The target is a muconolactone isomerase domain-containing protein from Bacteroidota, and the sequence shown may be a single domain of it. Its binding site is a mostly helical surface, bordered by a loop, where a hydrophobic patch lies among polar side chains.

Target sequence: MKRVQVNIINYLNKITNLQELMPKEFAVVGQWKEQGILEHLYVKDDNTGAFLVFKDTDEARVKELISTLPMFKYFDNVVYSSTEMQF

Starting binder, an 80-residue minibinder: NALIRRLRRPIRVFRWMIRSYRRQIRAARAAGGGHERRIAQLEMLLRAFESERYKTLREAAAAEGTTVEEVAAEDEALPD

Predicted structure:
């Protein structure tokens, strides 16, 4: 089973309007979860970003989806990995 | 109804995030001192999601011709 895994590097402590953006961000991410394309979301404990796992899609589509996030312009880096689920 | 679905979807997501922040705050407090900055940030985010959920509940109730309490109860009855 193919997956696209995303590592978002986003240093949250430098974002001054986080209270406004974070609910908007999660409204979008939640839509992906409900649609079934987003399998998992992990928020890093050290406030440096998140990991996402997408299914039933490809890297090009995931890059497009990530670019629509309200906080995308503040991301320090985004690393995409196409993977094969072993178990 | 497309509008109703657009309003109800984020209400459920905000409930998930509120629950998650409450859990994280409890864990950070139980871990003892040294977590004050993390707790303050989590509390700020919790209040932001509570505020946005309430605003969205009001919008959904108005669109559906019902009450905030009824929309919230229906949302809370949904599986996670």
């Amino acid at each position: 089973m193919k997956r696209v895994q995303v590592n978002i590097i986003n240093y949250l402590n430098k974002i001054t309007n986080l209270q406004e953006l974070m609910p908007k961000e999660f409204a979008v991410v939640g839509q992906w979860k409900e649609q079934g394309i987003l399998e998992h979301l992990y928020v890093k404990d050290d406030n440096t970003g998140a990991f996402l796992v997408f299914k039933d899609t490809d890297e090009a589509r995931v890059k497009e989806l990530i670019s629509t996030l309200p906080m995308f312009k503040y991301f320090d880096n985004v690393v995409y990995s196409s993977t094969e689920m072993q178990f | 109804n497309a509008l109703i679905r657009r309003l109800r979807r984020p209400i459920r997501v905000f409930r998930w995030m509120i629950r998650s922040y409450r859990r994280q705050i409890r864990a950070a407090r139980a871990a003892g001192g040294g977590h004050e900055r993390r707790i303050a940030q989590l509390e700020m985010l919790l209040r932001a999601f509570e505020s946005e959920r309430y605003k969205t509940l009001r919008e959904a109730a108005a669109a559906e011709g019902t009450t905030v309490e009824e929309v919230a109860a229906e949302d809370e009855a949904l599986p996670d």

All structures and outcomes here are computed predictions, with no laboratory measurement of affinity behind them.

The binder began with two helices against the site. On helix 1, R9 packed on target Q31 and formed a salt bridge with E34, while V13, F14, W16 and M17 covered the target from P23 to K33. On helix 2, L45 lay against target L18 and M22, and F49 against M22, P23 and F26. Binder M44 and A48 met target Q19, and E52 met P23. Binder R38 and Q41 hydrogen-bonded to the target loop, at the D45 backbone and at N47 respectively. Each design was made from the best so far, called the working design, and compared with it. Swaps always refer to binder positions.

M44Q+E52M was inferior by the score. Binder Q44 kept the packing on target Q19 and added a hydrogen bond to it, while M52 reached target K24 as well as P23. The added contacts did not explain the decline, and neither swap could be blamed separately. The starting binder remained the working design.

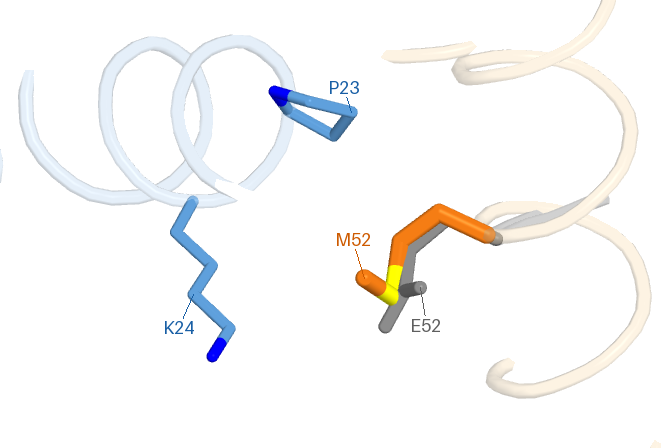
E52M near target P23 and K24, with the old side chain in gray, the new one in orange and target residues in blue. Here and below, any dashes link polar atoms that lie close in one sampled model; the discussion ignores those that don't recur across predictions.

F14L proved far inferior by the score. The phenylalanine on helix 1 had rested on target P23 and A27, and with leucine the complex could not be modelled confidently. Aromatic faces often stack well on proline rings, so that pairing may have mattered in this version of the binder.

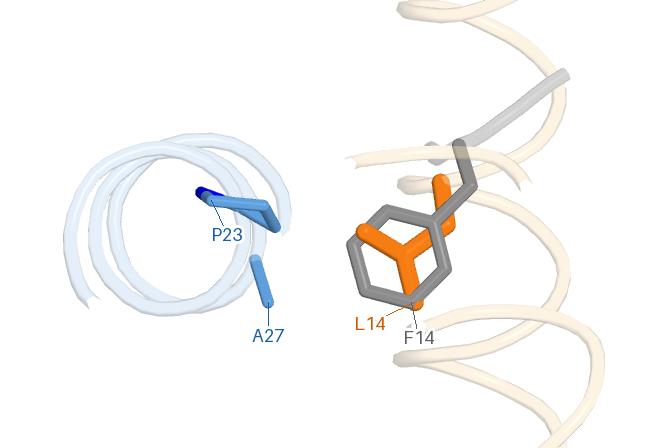
F14L beside target P23 and A27.

With F49W, the design was also far inferior, and no reliable binding arrangement emerged. Binder F49 had sat amid target M22, P23 and F26. Tryptophan is aromatic too, but its larger double ring probably did not fit the same space.

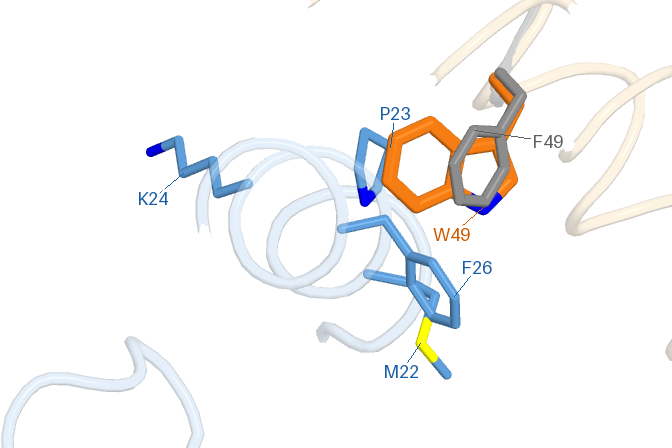
F49W laid onto the earlier pose, with target M22, P23, K24 and F26.

R47E left the score essentially unchanged. Arginine at this helix 2 position had no persistent contact, and glutamate only grazed target Q19. Elsewhere, the backbone of binder M44 gained a hydrogen bond to Q19, and W16 lost its packing on target K33. The charge reversal was tolerated but not kept.

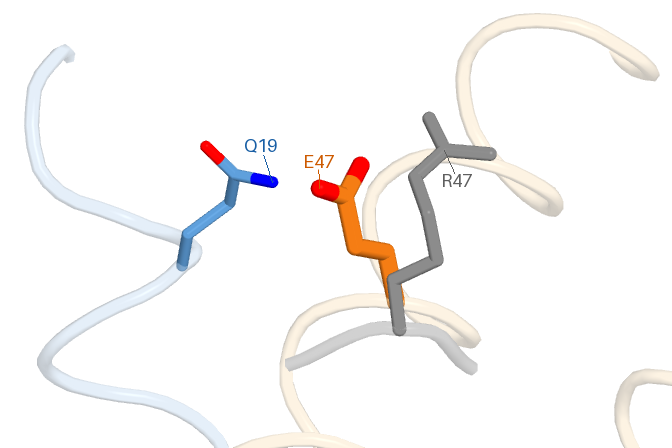
R47E next to target Q19.

A48G was superior by the score and became the working design. Alanine had packed on target Q19, whereas glycine only brushed Q19 and P23, and binder W16 came away from target K33. These thinner contacts did not account for the gain. Glycine usually destabilizes a helix, but removing the methyl group may have let helix 2 settle more comfortably against the target.

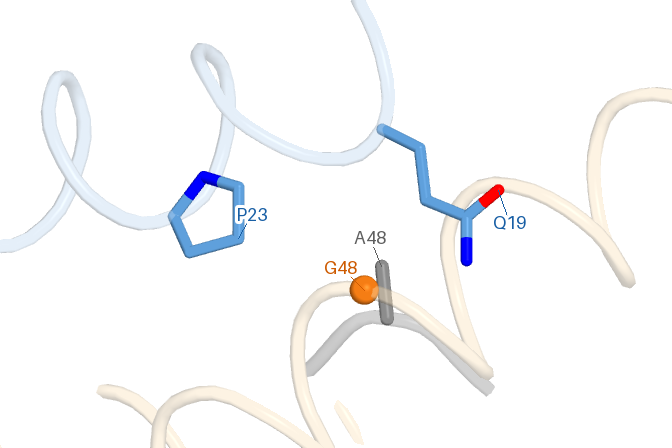
A48G facing target Q19 and P23.

L45Q gave an inferior design. Glutamine still lay against target L18 and M22, as leucine had, but it brought a polar amide to two hydrophobic side chains. Burying an amide without a hydrogen-bond partner is costly, which was the likely reason.

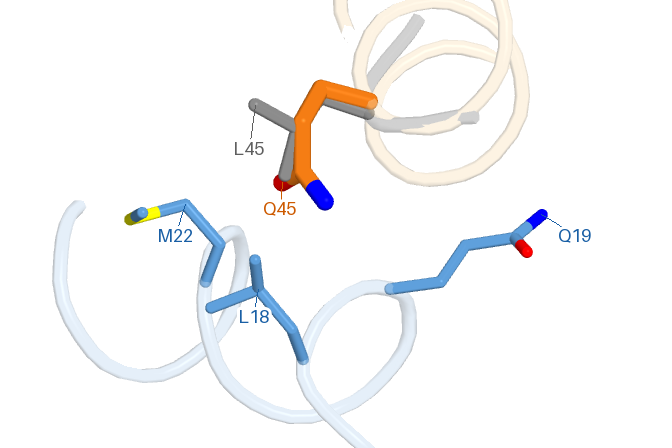
L45Q with target L18, Q19 and M22.

By the score, Q41F was superior. Glutamine had offered a hydrogen bond to target N47; phenylalanine gave up that bond but packed on N47, L12 and L18. The backbone of binder M44 also gained a hydrogen bond to target Q19. Covering two leucines with a nonpolar ring apparently outweighed the lost polar contact. The working design now carried A48G+Q41F.

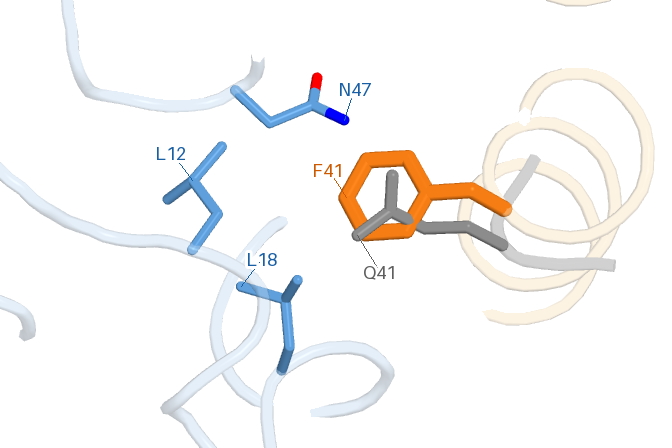
Q41F among target L12, L18 and N47.

R47K made no appreciable difference. Both positively charged side chains merely skimmed target Q19, so the swap changed little locally. Binder R38 lost its hydrogen bond to the backbone of target D45 without evident cost, and arginine stayed at position 47.

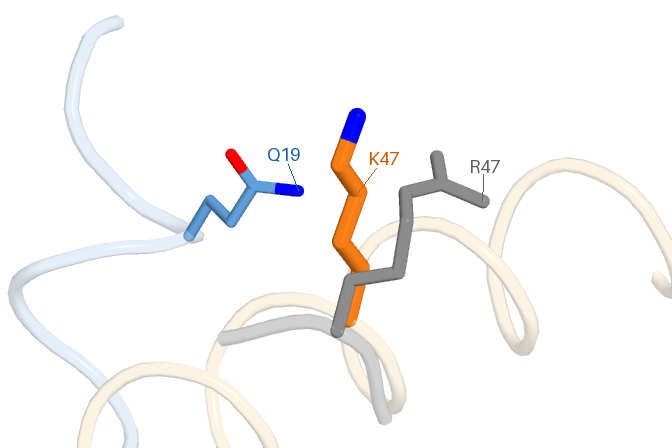
R47K next to target Q19.

The F49L design was far inferior by the score. Leucine kept the contact with target P23 but lost those with M22 and F26. Hydrophobicity alone was evidently insufficient here, and the reach and flat shape of phenylalanine seemed necessary to span the patch.

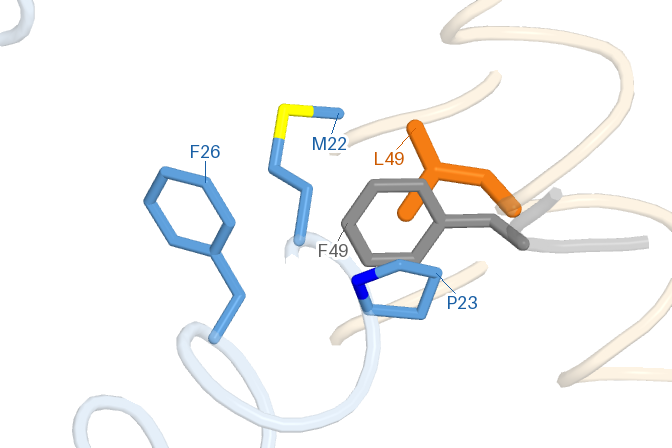
F49L against target M22, P23 and F26.

E52R was far inferior as well. Binder E52 had packed on target P23, and the arginine variant yielded no trustworthy model of the complex. A long, positive side chain near target K24 could have been repelled, although there was no dependable structure to confirm this.

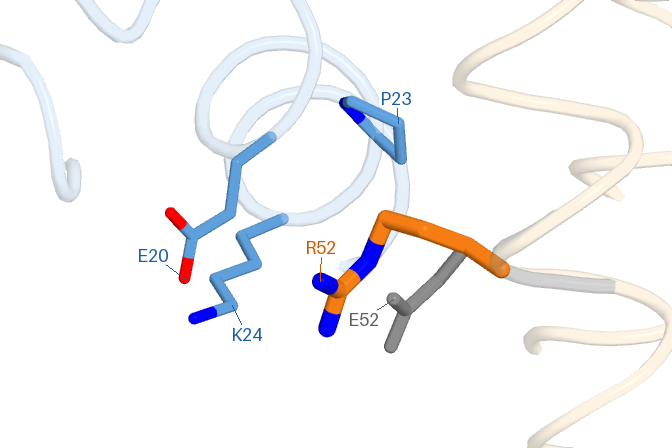
E52R laid onto the earlier pose, with target E20, P23 and K24.

F14V came out inferior by the score. The short valine made no lasting contact where phenylalanine had covered target P23 and A27. Other contacts loosened too: binder R9 lost its packing on target Q31, R38 its bond to the D45 backbone, and F41 its packing on L12. Binder E52 gained a salt bridge with target K24, but binder K55 also came close to that like charge. The pattern suggested a shift across the whole interface.

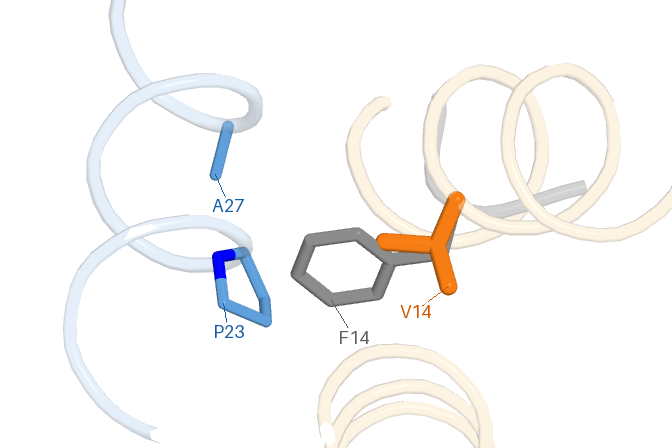
F14V beside target P23 and A27.

F49G produced a far inferior design that could not be placed confidently on the target. Glycine removed the entire side chain that had covered target M22, P23 and F26, presumably leaving a hole in the middle of the interface.

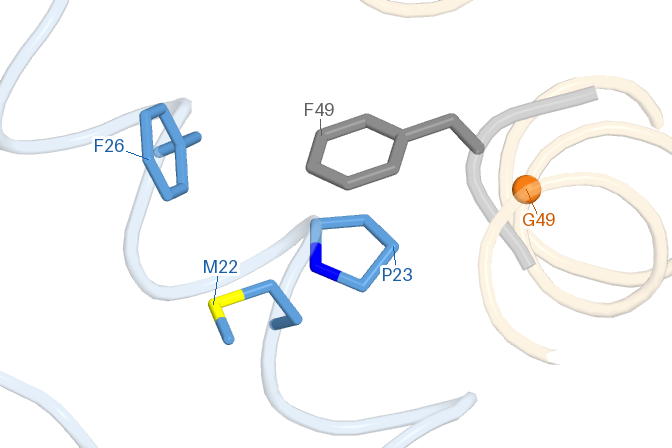
F49G laid onto the earlier pose, with target M22, P23 and F26.

For E52I, the result was inferior by the score. Isoleucine packed on target P23 just as glutamate had, so the contacts offered no explanation. This position, close to the charged target K24, may simply have been a poor setting for a greasy side chain.

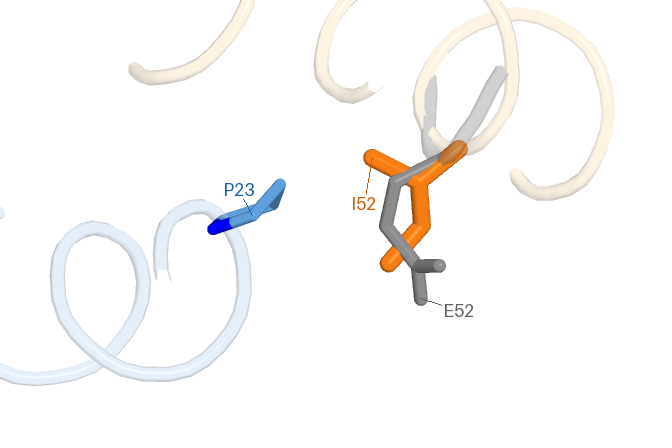
E52I against target P23.

L45M+F49D was far inferior, and its position on the target was uncertain. Together the two original side chains had covered target L18, M22, P23 and F26. A charged aspartate on that hydrophobic surface was the likelier culprit, given the other results at position 49, but the effect of methionine was not isolated.

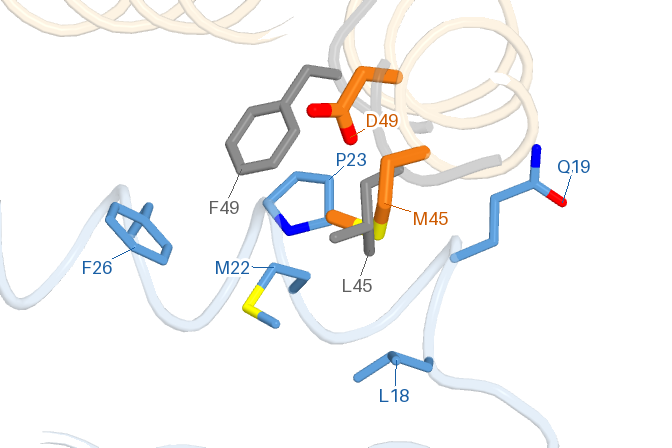
L45M+F49D laid onto the earlier pose, with target L18, Q19, M22, P23 and F26.

Y21D scored about level with the working design and was not adopted. Neither tyrosine nor aspartate at this helix 1 position held a steady contact, which probably explained why so large a chemical change mattered so little. Binder M44 gained packing on target L18 and lost its backbone hydrogen bond to Q19.

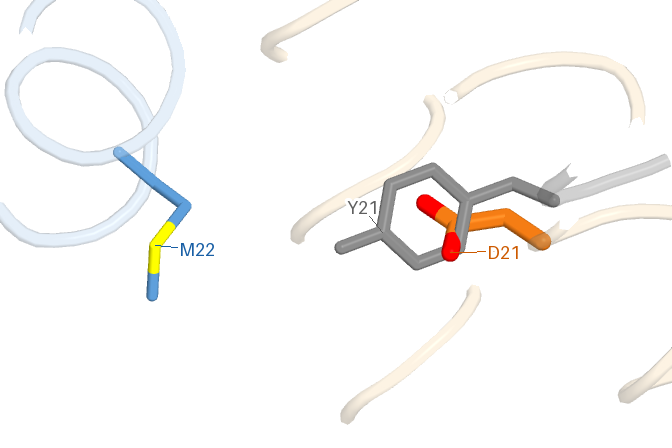
Y21D with target M22.

P10N+R47E was superior by the score. On helix 1, asparagine packed on target A27, which proline had scarcely reached; it also restored a backbone NH, which may have steadied the helix. On helix 2, glutamate hydrogen-bonded to target Q19, which arginine had only grazed. Binder V13 lost its contact with target G30. R47E alone had been neutral, but in an earlier background, so the credit could not be divided. Both swaps joined A48G+Q41F in the working design.

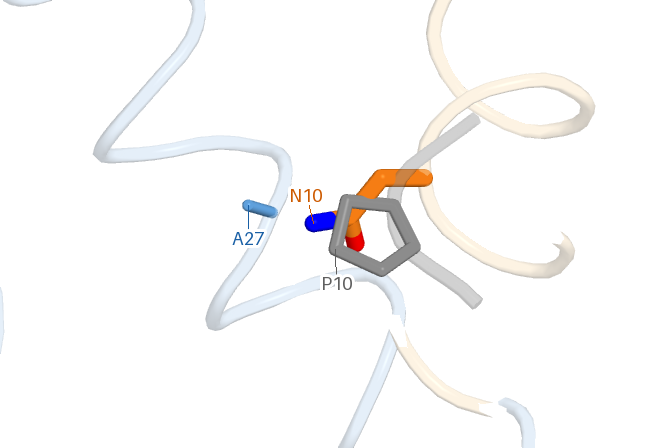
P10N beside target A27.

With M17P+E52H, the score hardly moved. Proline took over methionine's packing on target F26, and histidine took over glutamate's on P23. Binder V13 regained target G30, and F14 reached F26. Proline normally disrupts a helix, but the contacts persisted in the model. With no net gain, the pair was set aside.

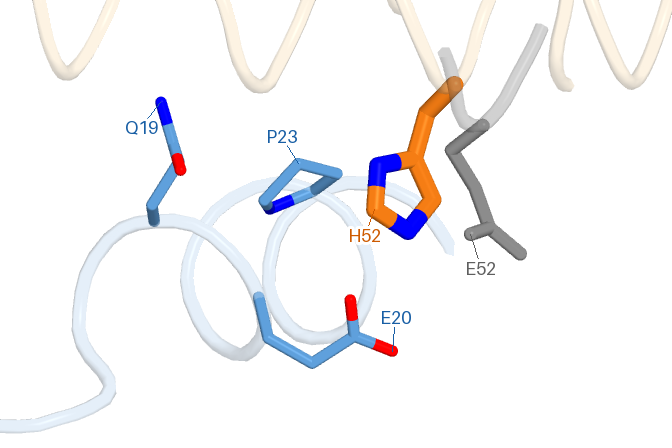
E52H near target Q19, E20 and P23.

F14D+E52H was likewise on a par with the working design and was not kept. Histidine again packed on target P23, while aspartate made only glancing contact with it. The contacts did not explain why losing the ring was tolerated this time. Binder F14 had by now been packing only on P23, with binder N10 covering target A27, so it may have become less important; an offsetting effect of histidine was also possible.

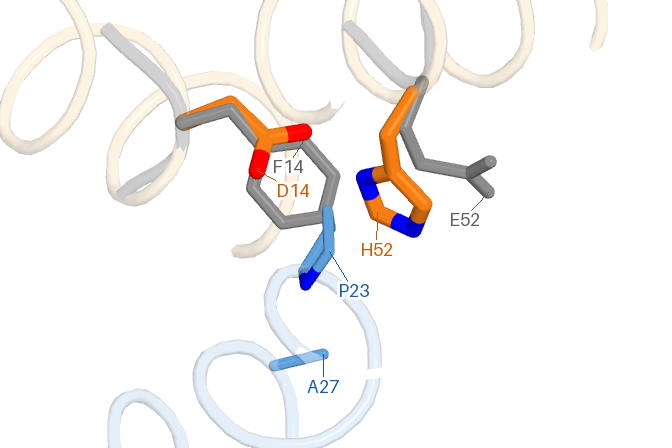
F14D+E52H with target P23 and A27.

L45W was far inferior by the score. Tryptophan retained the contacts with target L18 and M22 and added L12, while binder V13 gained target G30 and F14 gained A27. More contacts did not make a better design. The bulky ring may have crowded a space suited to leucine, especially with binder F41 already on target L12 and L18.

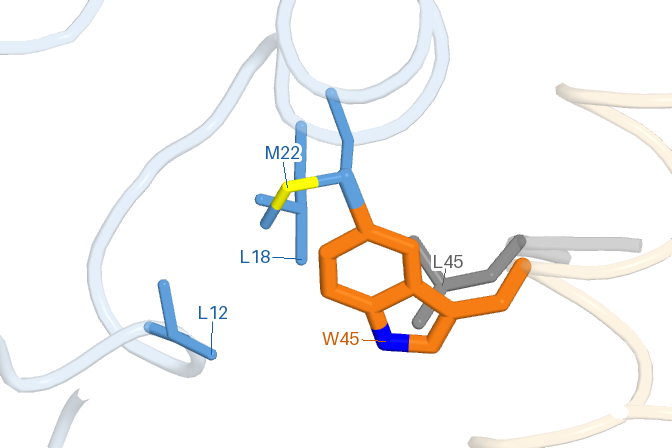
L45W among target L12, L18 and M22.

The best design overall therefore carried P10N+Q41F+R47E+A48G. It was far superior to the starting binder by the score, and its interface was predicted with confidence.

Final binder: NALIRRLRRNIRVFRWMIRSYRRQIRAARAAGGGHERRIAFLEMLLEGFESERYKTLREAAAAEGTTVEEVAAEDEALPD

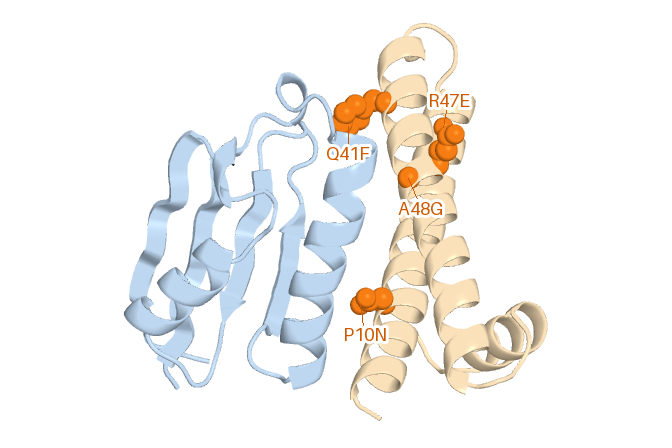
The whole final complex, with the target in pale blue, the binder in pale orange and side chains that differ from the start as orange spheres.

The predictions favored a closely fitted hydrophobic core on binder helix 2: phenylalanine at 49 over target M22, P23 and F26, leucine at 45 over L18 and M22, and phenylalanine at 41 over L12, L18 and N47. Beside that core they preferred glycine to alanine at 48. Target Q19 took hydrogen bonds from binder E47 and the M44 backbone, though the benefit of E47 appeared only together with N10.

On helix 1, the favored design placed N10 on target A27, V13 and M17 on F26, and F14 on P23. Binder R9 and R12 formed salt bridges with target E34, although neither was tested by a swap.

The predictions argued against every replacement tried at binder position 49, against a polar or oversized side chain at 45, and against arginine or isoleucine at 52, where glutamate served and histidine was tolerated in paired swaps. Leucine and valine were poor substitutes at 14, though the need for a ring there appeared to depend on the rest of the binder. Across the site, the models favored side chains of the appropriate size and polarity over those that simply added contacts.